The target is a DUF4259 domain-containing protein from a Planctomycetaceae bacterium, and the sequence used here may be just one domain of it.

Target sequence: MGRWGTEPWANDPAADWLDELFDATRLVERVDDALELDLHDDIDEIRIAAHLLCTLGEAGLWPHGHLRRQVWVATSRLEAALSFRVDTNANLIASIREQVDKLQSLLR

The starting binder was a 92-residue minibinder: NPLKHKLEVYGYEVLIARRHVEKAGDNDKKKLKQYEFMLEVAKKAIENIEDFLANALESEEYYEEFKETLEEYKKLRIEAKIIVKKLEDILN

Backbone model:
């Protein structure tokens, strides 16, 4: 049966299904690609990739062997965006700071 | 160490700039804004590295605490200067 909890992911069929989804979509690689896009021209894509990574990582759904590495990269890219003021919108800057804070908490 | 962390962030941006320059090849006008941004990143990284190195050389206690980090930053400075030169060549 291979069940170790009552959460939706805490069993072998669910884990296998998720593994197959990540393989079929190449989501790990696609997030890597998005996180290395141009900070000025593609900040929106970088931000959504970081959000997806953070959300699924917090839920324990992201492939464990890749999580810390990709979270570090996402944090680094968004911190660079803040340092170089890729945008001047104060609300956007605050939102990016919130993303950085959440990502940093996953590295702990 | 917040300074070390900041320099690691800038160092990663320099690495990305190097990859983008290597990929782009010849002059690509659609990439011009990206190259200008990466030049700014590399120049900022050099400034921060040089500030750190200047502080470390003025204090024996500071030097002893960070001497291994100093060697890493000297290497990063060299890499950043190479990238600045490549980007300036592309932009001019």
């Amino acid at each position: 049966m291979g069940r170790w909890g009552t959460e939706p992911w805490a069993n072998d069929p669910a884990a296998d299904w998720l593994d197959e989804l990540f393989d079929a979509t190449r989501l790990v690689e696609r997030v890597d690609d998005a996180l290395e896009l141009d900070l000025h021209d593609d900040i929106d894509e970088i931000r959504i990739a970081a959000h997806l990574l953070c959300t699924l990582g917090e839920a324990g759904l992201w492939p464990h062997g890749h999580l810390r590495r990709q979270v570090w990269v996402a944090t680094s890219r968004l911190e660079a965006a803040l340092s170089f003021r890729v945008d001047t919108n104060a609300n956007l800057i605050a939102s990016i700071r919130e993303q950085v804070d959440k990502l940093q908490s996953l590295l702990r | 160490n917040p300074l070390k962390h900041k320099l690691e962030v800038y160092g990663y941006e320099v690495l990305i700039a190097r990859r983008h320059v290597e990929k782009a090849g010849d002059n690509d006008k659609k990439k011009l804004k990206q190259y200008e941004f990466m030049l700014e990143v590399a120049k900022k990284a050099i400034e921060n590295i040089e500030d750190f190195l200047a502080n470390a050389l003025e204090s024996e206690e500071y030097y002893e605490e960070f001497k291994e980090t100093l060697e890493e930053y000297k290497k990063l400075r060299i890499e950043a200067k190479i990238i600045v030169k490549k980007l300036e060549d592309i932009l001019n």

The site on the target had two parts. One was a helical face running from Trp72 to Phe84, with charged Arg77 and Glu79 set among nonpolar and small side chains. The other was Glu36 and the acidic loop after it, Leu37 to Asp41. The binder's first helix lay along the helical face and reached Glu36, while its second helix met the loop and Phe84. All structures and binding effects described here were computed, not measured. Each mutant was built on, and compared with, the best design so far, which I'll call the reference.

The first mutant was E40L, which on this prediction made binding no different. Binder Glu40, in the second helix, had rested against target Phe84, and leucine did the same. A greasier neighbour for that ring brought no evident benefit, so the starting design remained the reference.

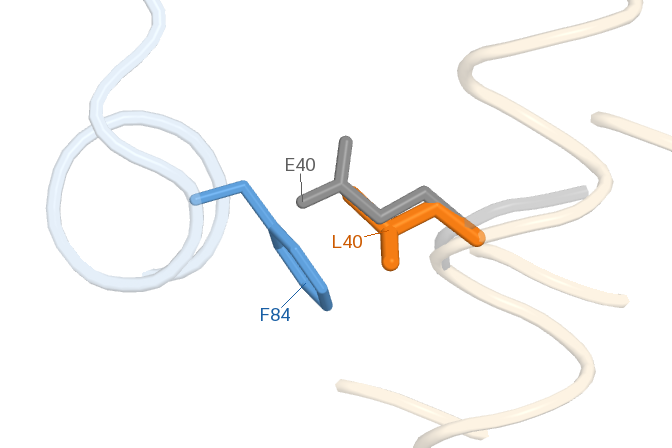
E40L beside target Phe84, with the old side chain in gray, the new one in orange and target residues in blue. Dashes in these pictures mark polar contacts in a single prediction; the text follows the consensus of the predictions, so the two can differ.

When Y12H/E40Y was introduced, predicted binding stayed about the same. Binder Tyr12, in the first helix, had hydrogen-bonded to target Glu36 and lain against Trp72, Val73 and Arg77. The smaller histidine kept Trp72 and Val73 and found a hydrogen bond to Ser76 instead, while binder Tyr40 still touched Phe84. One polar contact may have stood in for another, but neither change was kept.

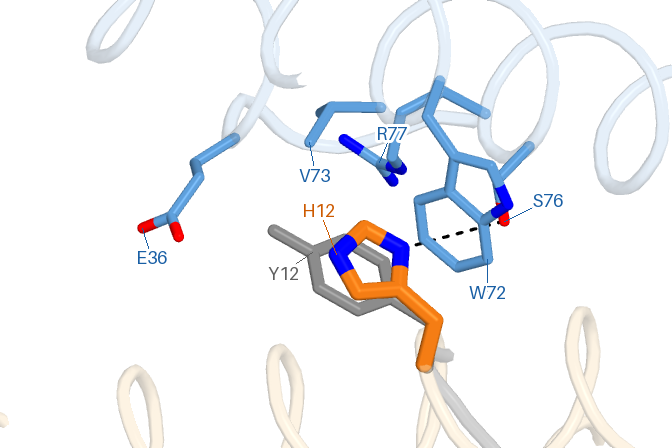
Y12H with target Glu36, Trp72, Val73, Ser76 and Arg77.

Modelled binding after E40S was on par with that of the reference, which stayed in place. Serine hardly reached target Phe84, suggesting that the packing from position 40 mattered little in this design.

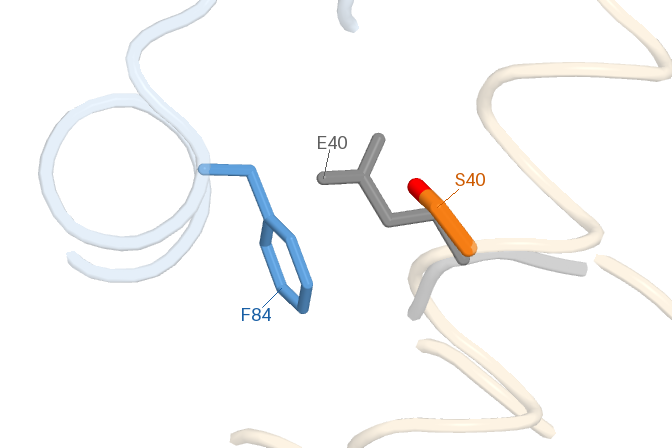
E40S with target Phe84.

E8F/K33Y was predicted to make binding weaker. Binder Glu8, in the first helix, had only grazed target Trp72, and Lys33, in the second, had leaned on target His40. The mutant could not be placed reliably on the target, so there were no new contacts to interpret, and neither aromatic substitution could be singled out.

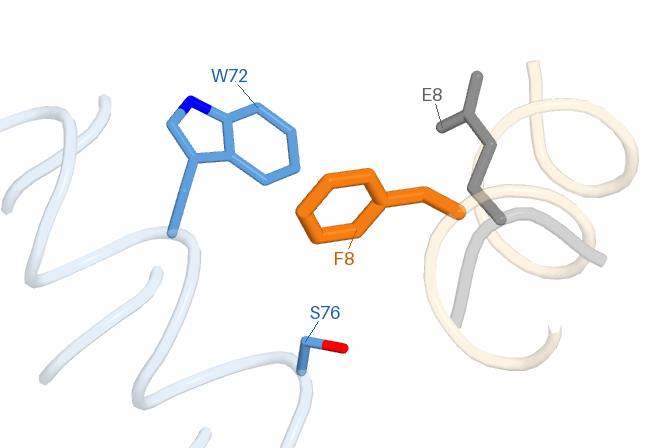
E8F with target Trp72 and Ser76.

With V9I/Y10R in the first helix, computed binding weakened. Binder Val9 had nestled among target Ser76, Glu79 and Ala80, and Tyr10 had lain against Phe84. No trustworthy binding arrangement emerged for the mutant. Isoleucine might have crowded a snug spot, or arginine might have been a poorer partner for the ring.

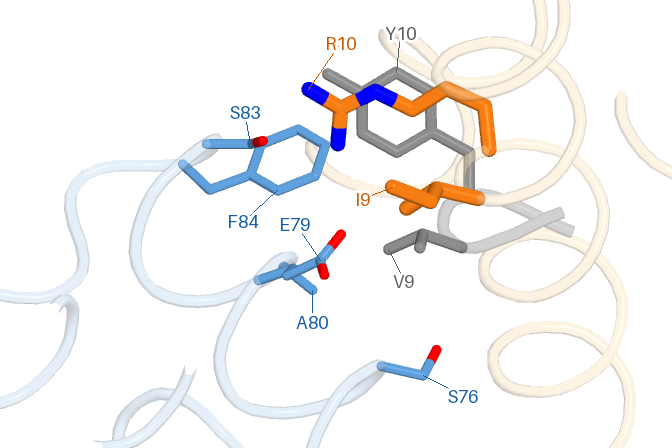
V9I/Y10R laid onto the earlier design's pose, with target Ser76, Glu79, Ala80, Ser83 and Phe84.

Predicted binding after V9A was worse than that of the reference. The mutant's position on the target was again uncertain. Alanine lacks valine's two branching methyl groups, so it probably left the space between target Ser76, Glu79 and Ala80 underfilled.

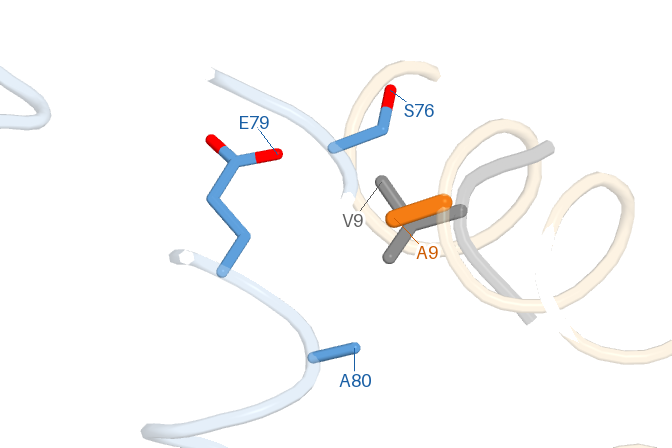
V9A with target Ser76, Glu79 and Ala80.

K29E/N48E, on this prediction, made binding far stronger, and this mutant became the reference. Neither second-helix position held a steady contact with the target, before or after. Elsewhere, binder Lys33 gained a salt bridge to target Asp41 and binder His20 settled against Asp38, while binder Gln34 and Phe37 lost their packing against Asp38 and Val86, respectively. The new glutamates may have altered how the helix sat, but that is a guess. Their own contacts did not explain the gain, and the two were never tested separately.

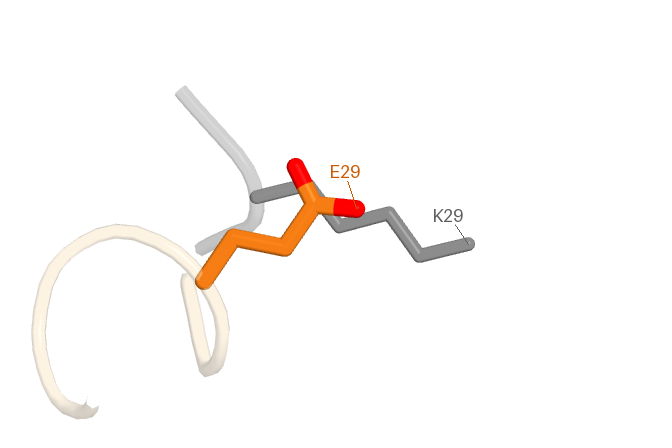
K29E, with no target residue close enough to be drawn.

When Y10R/V21A was introduced, modelled binding weakened. Binder Tyr10 had been touching both target Ser83 and Phe84, and arginine kept only Phe84. Position 21, further along the first helix, had no lasting target contact with either side chain, and binder Tyr12 picked up some packing on Glu36. Losing the aromatic ring was a plausible cause, although V21A could have loosened the binder itself.

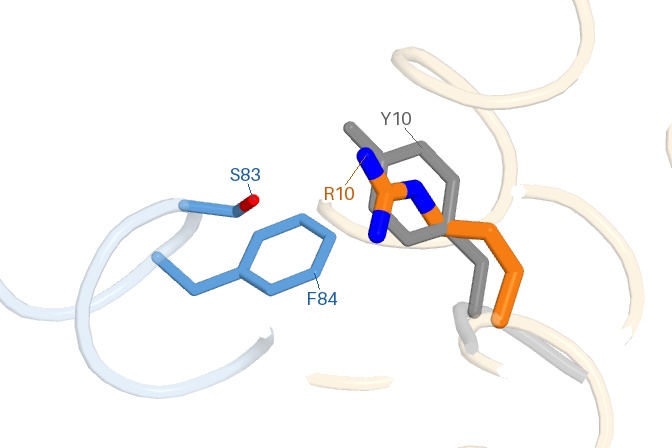
Y10R with target Ser83 and Phe84.

Computed binding after H5R was better than that of the reference. Binder His5, near the start of the first helix, had touched and hydrogen-bonded to target Glu79, and arginine turned this into a salt bridge. Histidine is mostly uncharged at neutral pH, so a long, reliably positive side chain likely suited the carboxylate better. H5R was carried forward with K29E/N48E in the new reference.

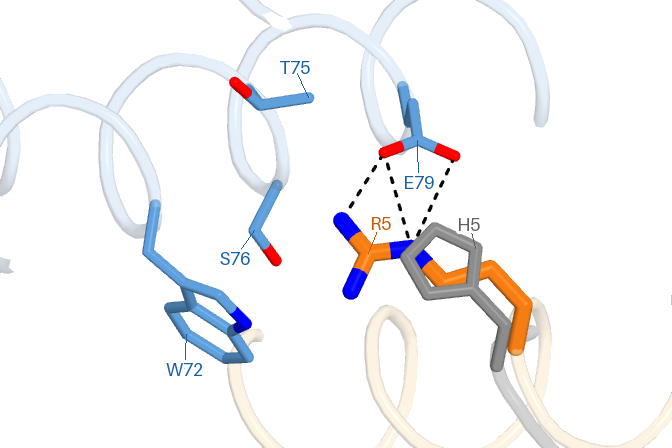
H5R with target Trp72, Thr75, Ser76 and Glu79.

F37L was predicted to make binding much weaker. From the second helix, binder Phe37 had spanned both parts of the site, touching target Leu39 and His40 in the loop as well as Phe84. Leucine only brushed Asp38 and His40, and binder His20 and Lys44 lost their contacts with Leu37 and Ser83, respectively. Being hydrophobic was apparently not enough without the reach and flat surface of the ring.

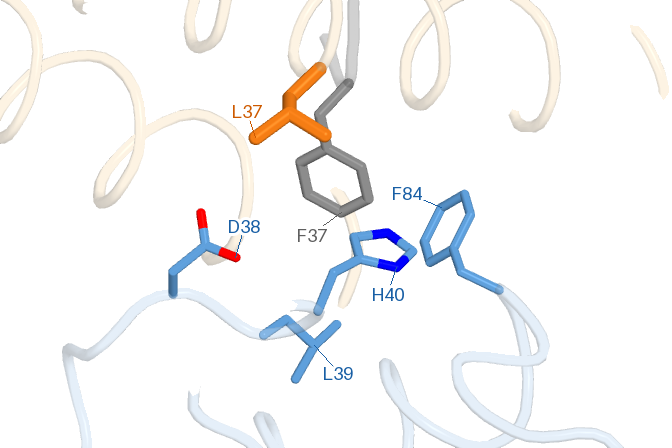
F37L with target Asp38, Leu39, His40 and Phe84.

With K44L in the second helix, predicted binding stayed about the same, and the change was not kept. Binder Lys44 had rested on target Ser83 and Phe84, and leucine retained Phe84. The lysine was probably contributing through its hydrocarbon stem more than its charge.

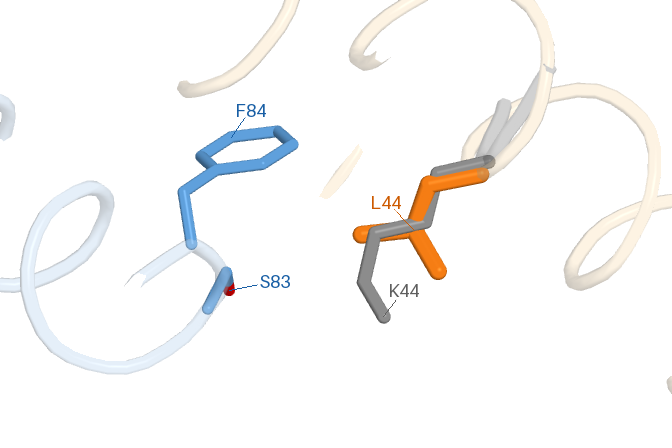
K44L with target Ser83 and Phe84.

Modelled binding after E13A was far worse than that of the reference. Binder Glu13, midway along the first helix, had formed a salt bridge with target Arg77 and sat against Ala80. With alanine there, no dependable complex was obtained, which suggested that the charge pair helped anchor the helix.

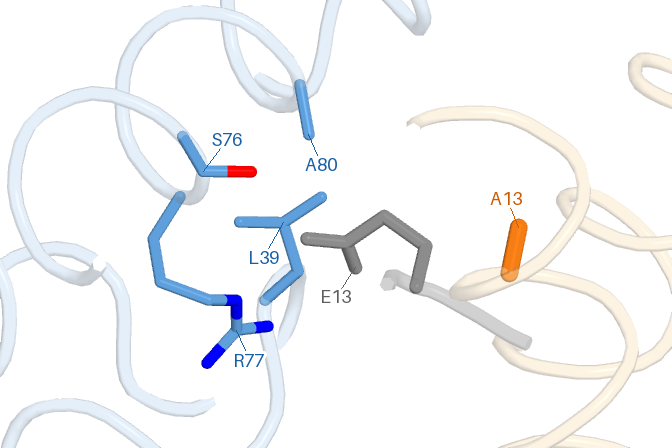
E13A laid onto the earlier design's pose, with target Leu39, Ser76, Arg77 and Ala80.

E13L, by the same calculation, also made binding far weaker and left the binder's placement unresolved. Leucine offered much of glutamate's bulk but could not pair with target Arg77. Taken with the alanine result, this pointed to the carboxylate as the feature that mattered.

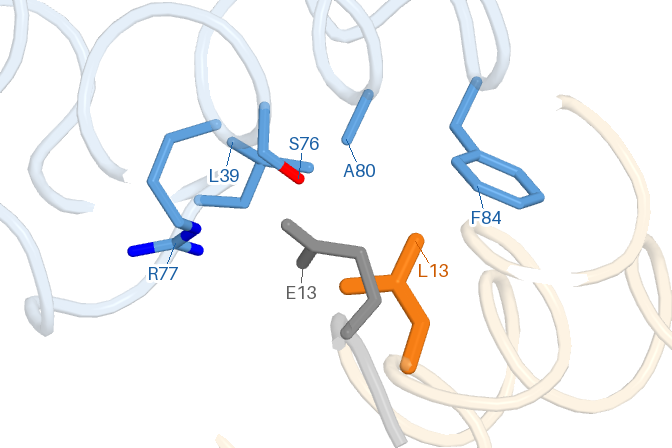
E13L laid onto the earlier design's pose, with target Leu39, Ser76, Arg77, Ala80 and Phe84.

When E40K was introduced, computed binding weakened sharply. Unlike Glu40, the lysine made no stable contact with the target. Binder Tyr10 lost target Ser83, Lys33 lost its salt bridge to Asp41, and Gln34 traded its hydrogen bond to Asp38 for simple packing, while binder Phe37 regained Val86. Since serine had been tolerated earlier with hardly any Phe84 contact, the positive charge was a likelier culprit than the missing packing.

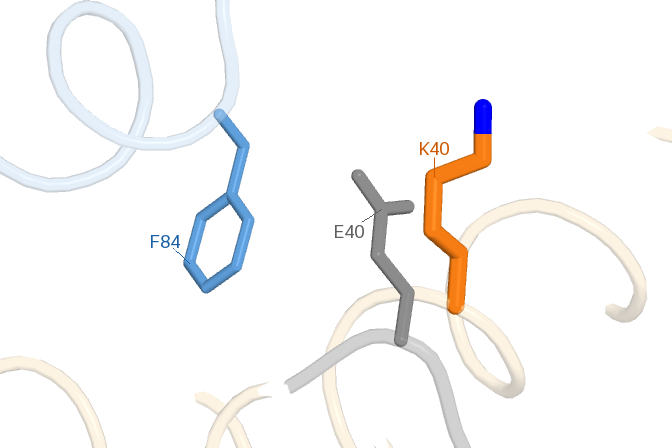
E40K with target Phe84.

Predicted binding after E40R was likewise far worse than that of the reference. Arginine also failed to hold target Phe84. Again binder Tyr10 lost Ser83 and Lys33 lost Asp41, as Gln34 and Phe37 gained packing on Asp38 and Val86, and this time binder Val9 slipped off Ser76 too. A cation one turn from the binder's own Lys44 may have disturbed the local arrangement. Bear in mind that the uncharged replacements were tested on the starting design, so the comparison was imperfect.

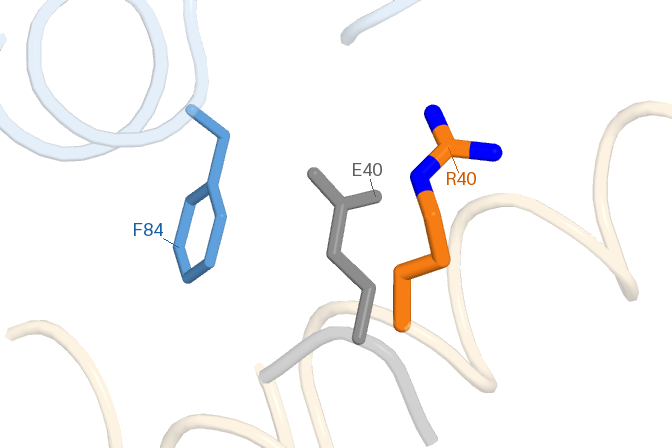
E40R with target Phe84.

Y10F was predicted to make binding much weaker. Binder Tyr10 had covered target Ser83 and Phe84, whereas phenylalanine only skimmed Ser83. In the binder's second helix, Lys33 lost its bridge to Asp41, Gln34 its hydrogen bond to Asp38, and Glu40 its contact with Phe84. The hydroxyl seemed to matter, but it had shown no hydrogen bond to the target, so the contacts did not reveal why.

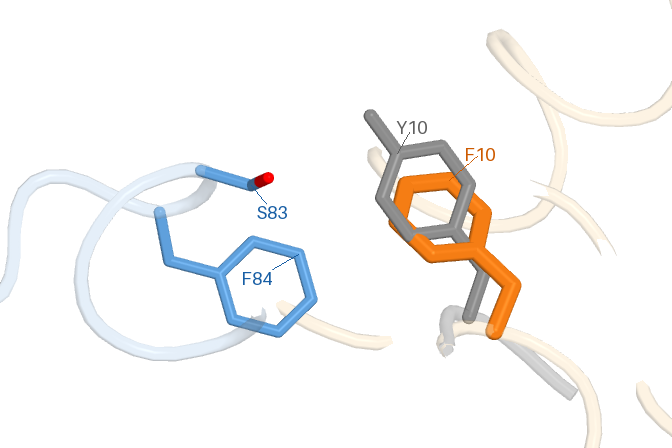
Y10F with target Ser83 and Phe84.

With V9Y in place, modelled binding fell steeply. Tyrosine kept valine's contacts with target Ser76 and Glu79 and reached Trp72, but it gave up Ala80, and binder His20 came away from target Leu37. The ring was probably too large for the space valine had filled, and may have nudged the helix out of position.

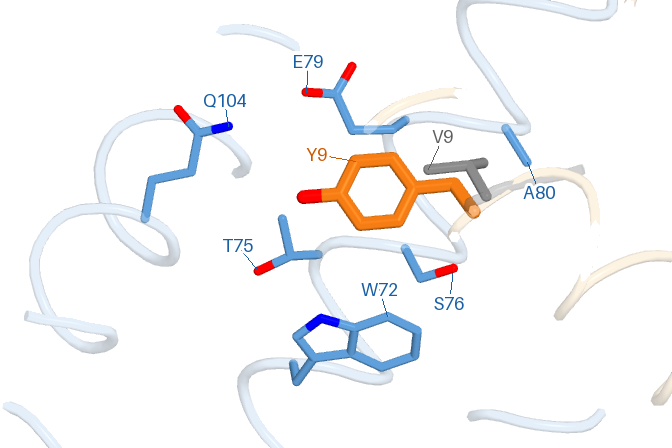
V9Y with target Trp72, Thr75, Ser76, Glu79, Ala80 and Gln104.

The best design overall was therefore H5R/K29E/N48E. It had a confidently modelled interface and was predicted to bind far better than the starting binder.

Final sequence: NPLKRKLEVYGYEVLIARRHVEKAGDNDEKKLKQYEFMLEVAKKAIEEIEDFLANALESEEYYEEFKETLEEYKKLRIEAKIIVKKLEDILN

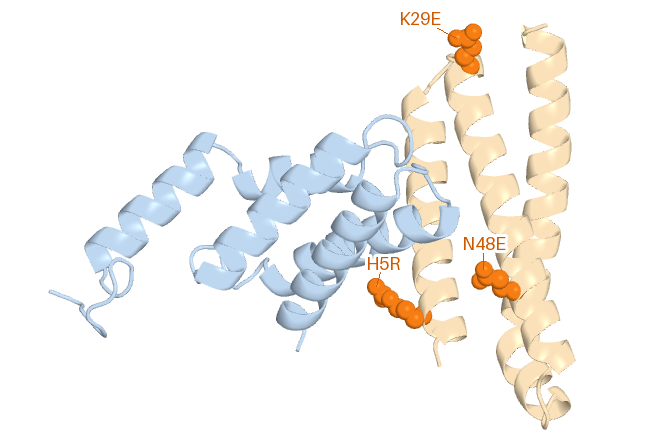
The whole final complex, with the target in pale blue, the binder in pale orange and the side chains changed by H5R/K29E/N48E as orange spheres.

For anyone designing against this site, the predictions favored packing around target Ala80 and Phe84, supported by well-placed charge pairs. On the binder's first helix, that meant arginine at 5 for Glu79, glutamate at 13 for Arg77, a compact valine at 9, and tyrosine at 10 against Ser83 and Phe84. On the second, it meant phenylalanine at 37 to link the loop with Phe84, plus the pair of glutamates at 29 and 48, whose benefit appeared to be indirect. Binder Tyr12, Ile16, Arg19 and His20 gathered around target Glu36, binder Lys33 and Gln34 engaged the loop's aspartates, and binder Val41 met Phe84, though none of these was changed on its own.

Position 44 accepted leucine and position 40 accepted uncharged side chains, without predicted gain. The predictions argued against a positive charge at 40, a smaller or much larger residue at 9, removing the hydroxyl at 10 or the carboxylate at 13, and trading the ring at 37 for leucine.